The binder covers a sheet of beta strands on a PASTA domain-containing protein from Curtobacterium sp. 9128, a surface where nonpolar and aromatic side chains lie among serines, threonines and charged groups. It is an 80-residue minibinder that makes most of its contacts through the second of its three helices.

Target sequence: MPVKAARSQAESEFKTVVALAPGTWPDGVPAPVPNDCTVEGRKGVQFTCFVEADAPDDPKRLANDAKKHWTDQGYELTETEKHIDEATGAIYAVVAKADGKPSASMSASKIRAHVYVNSICVPGDPDEYR

Starting binder: MYDEVSKQVRKIVLGMAREGELSADNSELAKLLVMQLFYIVMKKLGISDDNKEEIQKIIKKLAKEIKKIVKEVQKELKKQ

In silico complex, binder last:
Amino acid sequence: MPVKAARSQAESEFKTVVALAPGTWPDGVPAPVPNDCTVEGRKGVQFTCFVEADAPDDPKRLANDAKKHWTDQGYELTETEKHIDEATGAIYAVVAKADGKPSASMSASKIRAHVYVNSICVPGDPDEYR
Amino acid sequence: MYDEVSKQVRKIVLGMAREGELSADNSELAKLLVMQLFYIVMKKLGISDDNKEEIQKIIKKLAKEIKKIVKEVQKELKKQ
Repeated sequence: MPVKAARSQAESEFKTVVALAPGTWPDGVPAPVPNDCTVEGRKGVQFTCFVEADAPDDPKRLANDAKKHWTDQGYELTETEKHIDEATGAIYAVVAKADGKPSASMSASKIRAHVYVNSICVPGDPDEYR
Repeated sequence: MYDEVSKQVRKIVLGMAREGELSADNSELAKLLVMQLFYIVMKKLGISDDNKEEIQKIIKKLAKEIKKIVKEVQKELKKQ
């Protein structure tokens, strides 16, 4: 897969996930960040999309909507719910992986929420995309 | 200021790892938990989160450190 296609694939998934919760995520999310990776023993590039938000209204629903979305797309999920204390409530976290697709993850609590989407690793030089 | 936050997050994660609640195989989940715990502890200590860029740099370093800690704790649990 061409490098720019892998970046666009990750950006598309990222925008889809953010759109699941209108009003939760800030407008004008940062451009994807190129990172080093290795693909079949070769120098590769992988793009990270990232956004965070303050105090989501319903962190459990936010995580469950993302879980449903990734399940419907055939992702394999790993998830956790970790209770902290009565005042804080729980941390909800979901990691989604599928071969040939961008990997993704989300976490949410009463304090903060985060979304990561990483492109597949493709042959290339991250420095060319900075 | 953030040193005390990092100290408390390390303590919480170490406790989770010793209880068998974290796995080195799930490094992405550990990173998400570190990130959440960092903000939770900041709030409990009344520390401003205005400097998001510096906070993210510290969280990234802490997550790498904690991955190593979880791995070492898992080795010790298997010896028992």

None of these binders was made or tested, so every structure and binding effect is a prediction. Each step edits the reference, the best design so far, which is initially the starting binder. Edited residues always belong to the binder.

## Step 1: Q8A and V41K

Problem: Gln8 in helix 1 and Val41 in helix 2 make no lasting contact with the target. Do Q8A and V41K matter?

Solution: Predicted affinity falls. Neither new residue reaches the target, although binder Gln36 loses its hydrogen bond to target His114. Any effect is probably indirect.

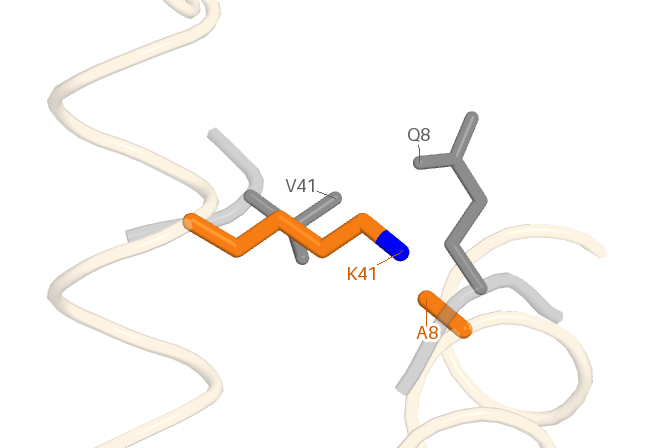
Q8A and V41K, with the old binder overlaid on the new pose, old side chains gray and new ones orange; target residues, blue in other close-ups, are too distant to appear. In every panel, a dashed line is a polar contact in that particular model; the text goes by what most predictions agree on, which may be fewer bonds.

## Step 2: Q36N and I40T

Problem: In helix 2, Gln36 hydrogen-bonds to target Ser107, Ser109, His114 and the Arg112 backbone, while Ile40 rests against target Ile84, Thr88, Ile91 and Ile111. What follows from Q36N and I40T?

Solution: The variant is expected to be a much weaker binder. Asn36 keeps those bonds except the one to His114, and Thr40 trades its packing for a hydrogen bond to Thr88. Shorter reach and lost nonpolar contact may both contribute.

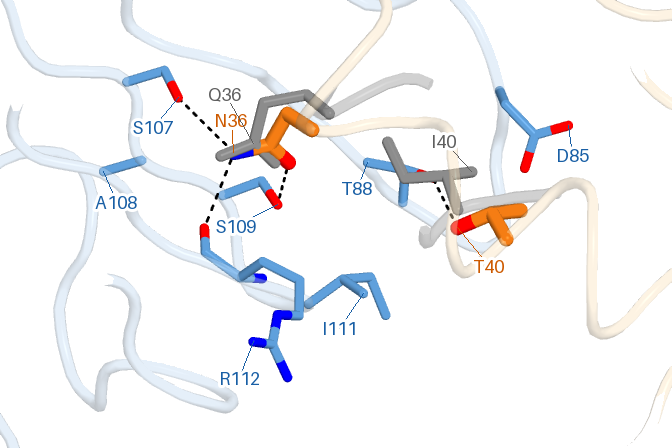
Q36N and I40T beside target Thr88, Ser107, Ser109 and Ile111.

## Step 3: L32Y and K44Y

Problem: Also in helix 2, Leu32 lies on target Ala93, Ser105, Met106, Ser107 and Tyr116, and Lys44 forms a salt bridge with target Asp85. How do L32Y and K44Y fare?

Solution: Predicted affinity falls sharply, and the binder cannot be placed reliably. Tyrosine may be too large for position 32, but there are no contacts to confirm this.

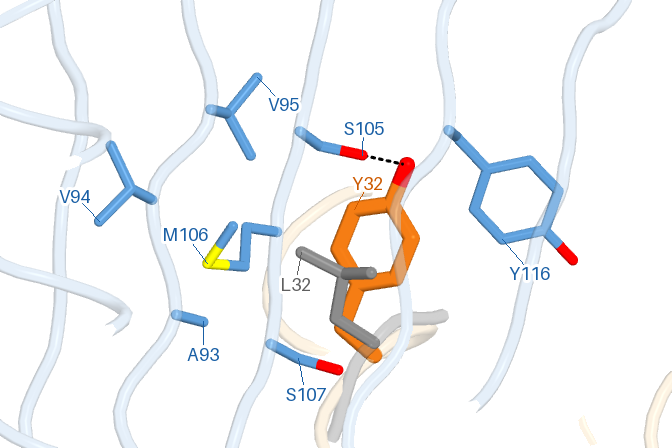
L32Y with target Ala93, Val95, Ser105 and Tyr116.

## Step 4: Q36Y and K52P

Problem: Gln36 has its hydrogen-bond network, while Lys52 in helix 3 touches the similarly charged target Arg112. What do Q36Y and K52P do?

Solution: A far weaker binder is expected, with no dependable bound arrangement. Tyrosine could disrupt the network, and proline could distort the helix.

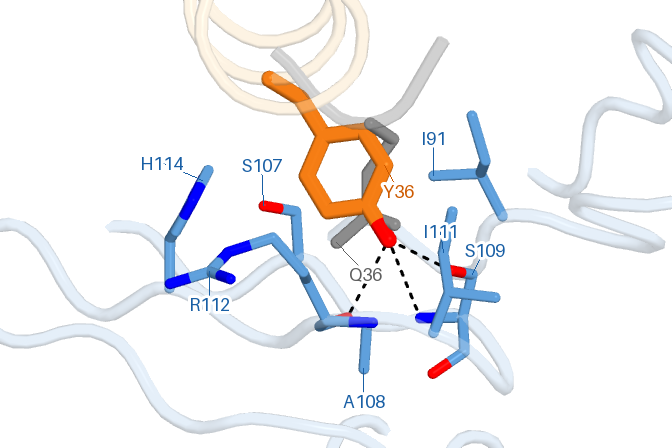
Q36Y among target Ile91, Ser107, Ser109 and His114.

## Step 5: N26E and M35L

Problem: Loop residue Asn26 touches target Thr78, and Met35 in helix 2 meets the rings of target Phe50, His114 and Tyr116. What happens with N26E and M35L?

Solution: Predicted affinity falls, despite a new salt bridge from binder Asp25 to target Lys97. Glu26 loses contact, and Leu35 only grazes His114 and Tyr116. Branched leucine may lack methionine's reach.

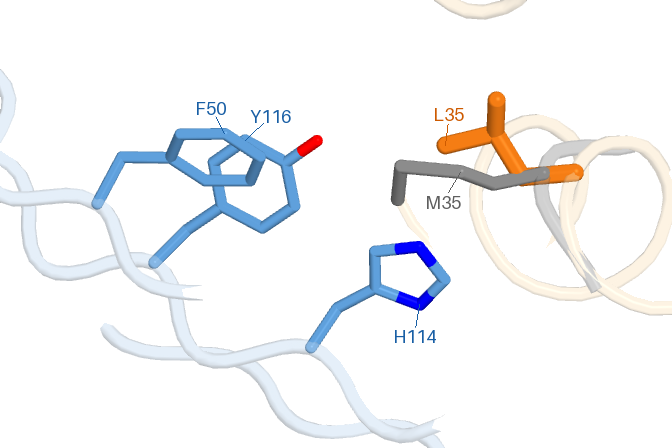
M35L facing target Phe50, His114 and Tyr116.

## Step 6: Q36I and Q56M

Problem: Gln36 bonds to the target serines, and Gln56 in helix 3 touches target Phe50 and hydrogen-bonds to target Glu52. What is the effect of Q36I and Q56M?

Solution: There is a steep fall in predicted affinity, and the binder's position becomes uncertain. Neither side chain can reproduce glutamine's hydrogen bonds, which is a plausible cause.

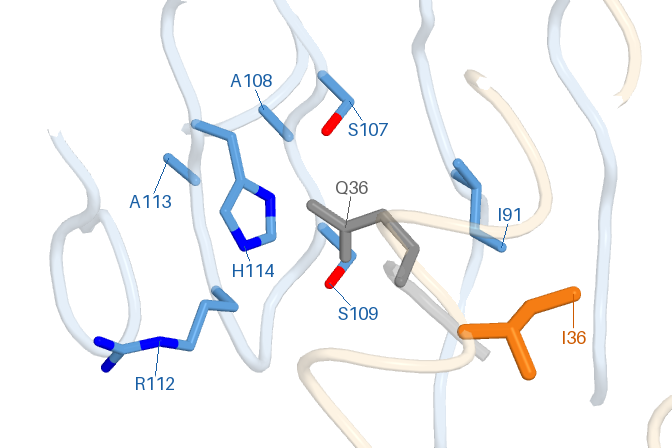
Q36I, overlaid on the earlier pose, near target Ser107, Ser109 and His114.

## Step 7: N26S and K44F

Problem: Asn26 contacts target Thr78, and Lys44 pairs with target Asp85. Where do N26S and K44F lead?

Solution: This design is expected to bind much more weakly. Ser26 just brushes Thr78, and Phe44 finds no stable partner. Losing the salt bridge may be part of the reason.

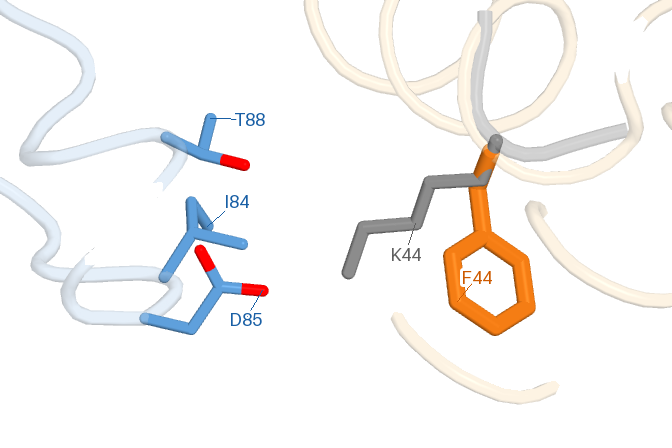
K44F near target Ile84, Asp85 and Thr88.

## Step 8: Y2F and I69D

Problem: Neither Tyr2 in helix 1 nor Ile69 in helix 3 consistently touches the target. What comes of Y2F and I69D?

Solution: Predicted affinity rises, and both edits enter the reference. The new residues also stay off the target, so the contacts do not explain the gain.

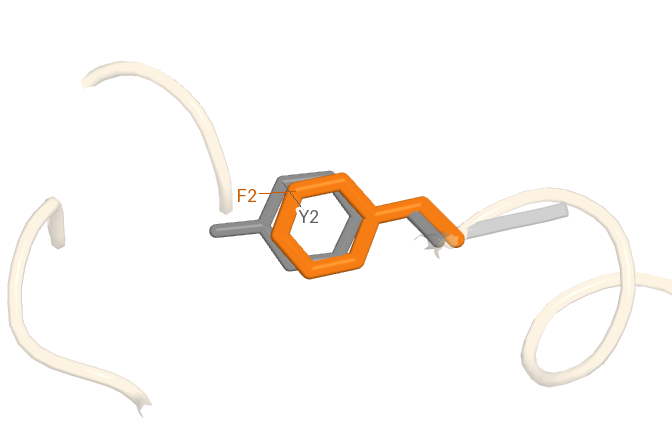
Y2F, with no target residue near enough to draw.

## Step 9: K31H and L32M

Problem: Lys31 in helix 2 leans on target Tyr116, and Leu32 now touches target Ala93, Ser105, Ser107 and Tyr116. How do K31H and L32M compare?

Solution: Predicted affinity is essentially unchanged, and the reference stays. His31 hardly reaches Tyr116, while Met32 gives up Ala93 for target Met106 and His114. Gains and losses may cancel.

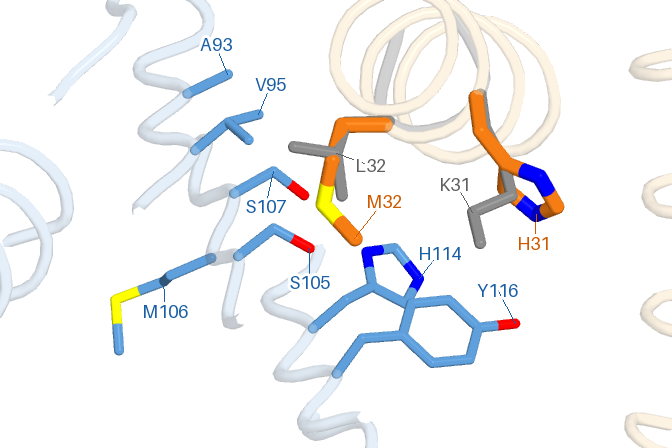
K31H and L32M with target Ser105, Met106, His114 and Tyr116.

## Step 10: L29M and Q36Y

Problem: Leu29 in helix 2 covers target Thr78, Ala93 and Val95, and Gln36 retains its network. What do L29M and Q36Y bring?

Solution: Predicted affinity drops a long way, although both residues touch more of the target. Tyr36 bonds to target Ser109 and the Arg112 backbone, but not to Ser107 or His114. Extra packing apparently cannot replace well-placed hydrogen bonds.

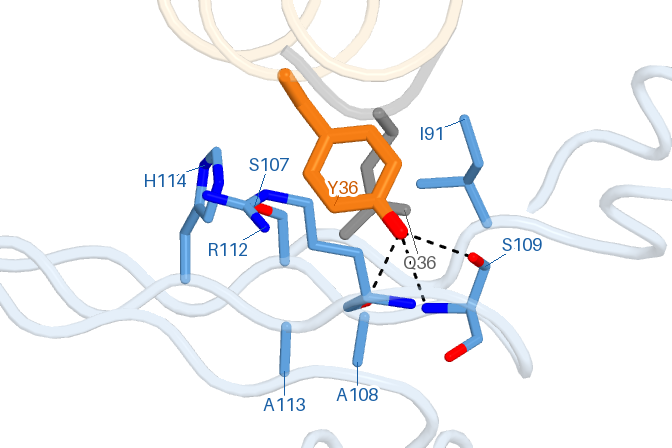
Q36Y against target Ser107, Ser109, Arg112 and His114.

## Step 11: E28D and Q36H

Problem: Glu28 in helix 2 touches target Val95, and Gln36 has target His114 among its bonding partners. What about E28D with Q36H?

Solution: The result is expected to be a far weaker binder. Asp28 gains a salt bridge to target Lys97, but His36 no longer hydrogen-bonds to His114, and binder Tyr39 loses its bond to target Glu52. A rigid ring may fit less well than glutamine's flexible arm.

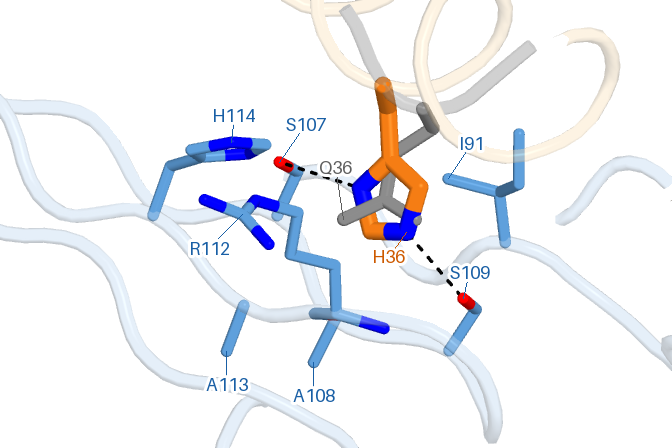
Q36H beside target Ser107, Ser109 and His114.

## Step 12: K31V and K44E

Problem: Lys31 rests on target Tyr116, and Lys44 bridges to target Asp85. How does the design respond to K31V and K44E?

Solution: Predicted affinity falls. Val31 scarcely meets Tyr116, and Glu44 puts a negative charge beside Asp85, where repulsion is likely. The loss is smaller than in step 7, so the broken bridge probably does not explain that result alone.

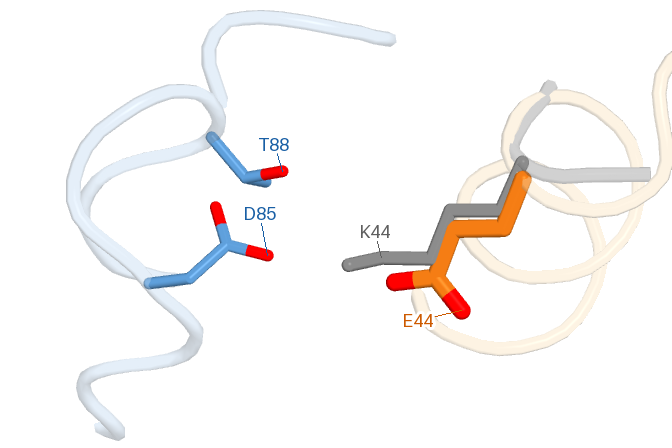
K44E near target Asp85 and Thr88.

## Step 13: N26W and L29E

Problem: Asn26 now only skims target Thr78, while Leu29 sits on target Thr78, Ala93 and Val95. What results from N26W and L29E?

Solution: A much weaker binder is predicted. Trp26 makes no lasting contact, and Glu29 only brushes target Thr78 and Thr80. A charge probably suits this largely nonpolar patch poorly.

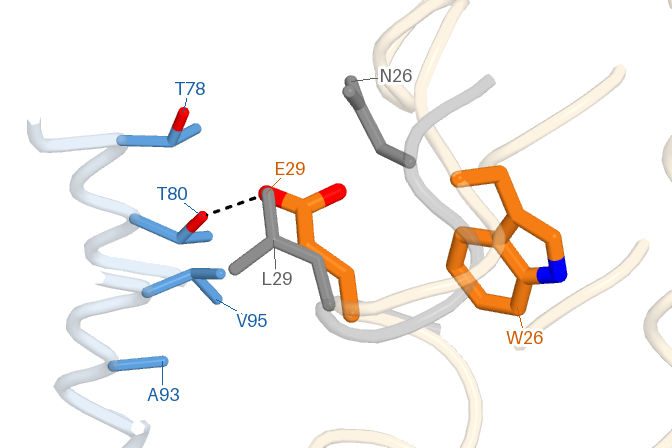
N26W and L29E with target Thr78, Thr80, Ala93 and Val95.

## Step 14: K31W and L33Y

Problem: Lys31 contacts target Tyr116, and Leu33 in helix 2 contacts target Ile91. What do the larger rings of K31W and L33Y do?

Solution: Predicted affinity holds about level, so neither edit is kept. Trp31 hydrogen-bonds to Tyr116 and Tyr33 to target Thr80, but binder Leu29 and Leu32 lose some packing, perhaps offsetting the gain.

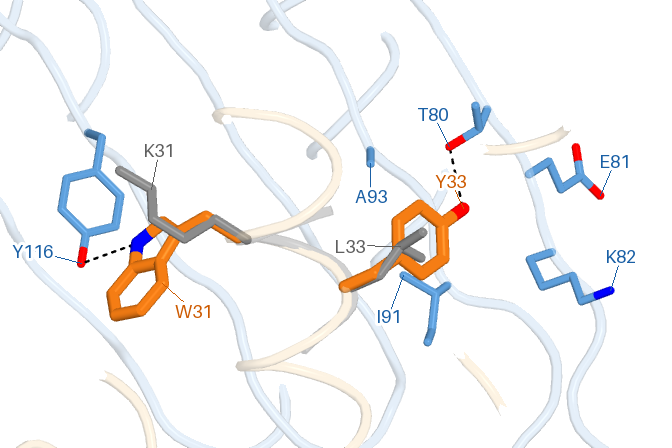
K31W and L33Y with target Thr80, Lys82, Ile91 and Tyr116.

## Step 15: K31L and L32H

Problem: Lys31 touches target Tyr116, and Leu32 spans target Ala93, Ser105, Ser107 and Tyr116. How do K31L and L32H turn out?

Solution: The variant is expected to be a stronger binder and becomes the reference. Leu31 keeps the Tyr116 contact, while His32 hydrogen-bonds to both serines and the Ser107 backbone. Pairing with these hydroxyls, which leucine and methionine cannot do, may help, though either edit could contribute.

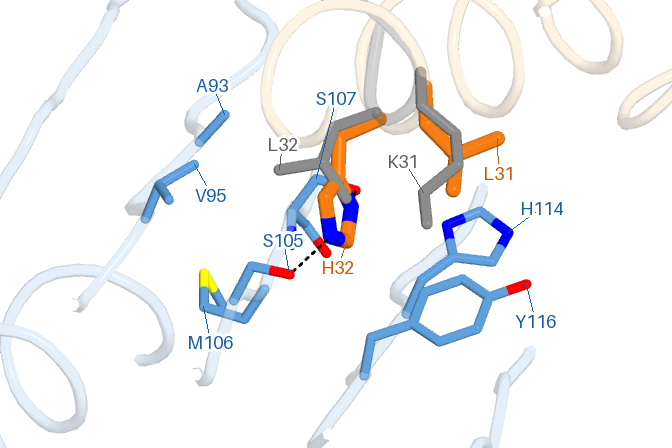
K31L and L32H with target Ser105, Ser107, His114 and Tyr116.

## Step 16: Q8I and M35L

Problem: Gln8 has no regular target partner, and Met35 lies across target Phe50, His114 and Tyr116. What changes with Q8I and M35L?

Solution: Predicted affinity falls. Leu35 misses Phe50, and binder Tyr39 loses its bond to target Glu52. Together with step 5, this suggests that methionine's length matters.

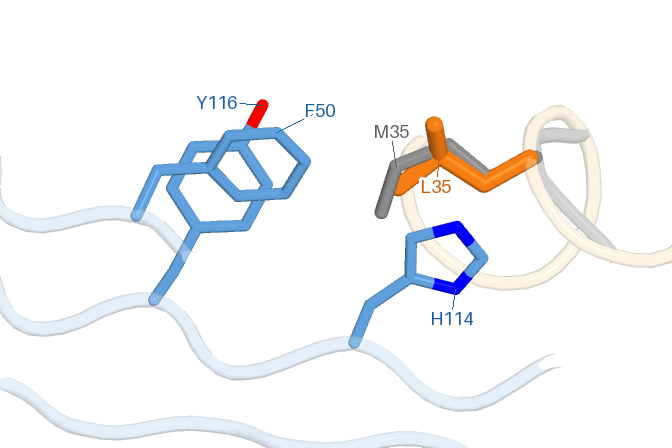
M35L beside target Phe50, His114 and Tyr116.

## What the predictions favor

The best design comes from step 15 and carries Y2F, K31L, L32H and I69D. Its interface is modelled with confidence, and it is expected to bind more strongly than the starting binder.

Final binder: MFDEVSKQVRKIVLGMAREGELSADNSELALHLVMQLFYIVMKKLGISDDNKEEIQKIIKKLAKEIKKDVKEVQKELKKQ

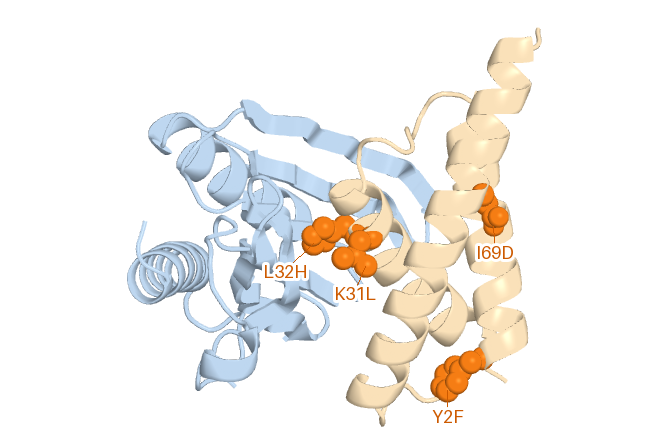
The final complex, with the target pale blue, the binder pale orange and the changed side chains as orange spheres.

The predictions favor a helix 2 with a polar center and nonpolar flanks. At the center, binder Gln36 and His32 hydrogen-bond to the target's serines. Every replacement of Gln36 came with a large predicted loss, though always alongside another edit. On the flanks, the favored binder residues are a long, flexible Met35 against the target's aromatic rings, Ile40 against its isoleucine cluster, and nonpolar Leu29 and Leu31. Binder Tyr39 and Gln56 add hydrogen bonds to target Glu52.

The paired edits argue against leucine at binder position 35, tyrosine at 32, threonine at 40, and negative charge at 29 or 44. More contacts do not reliably raise predicted affinity, and edits away from the interface can move it in either direction.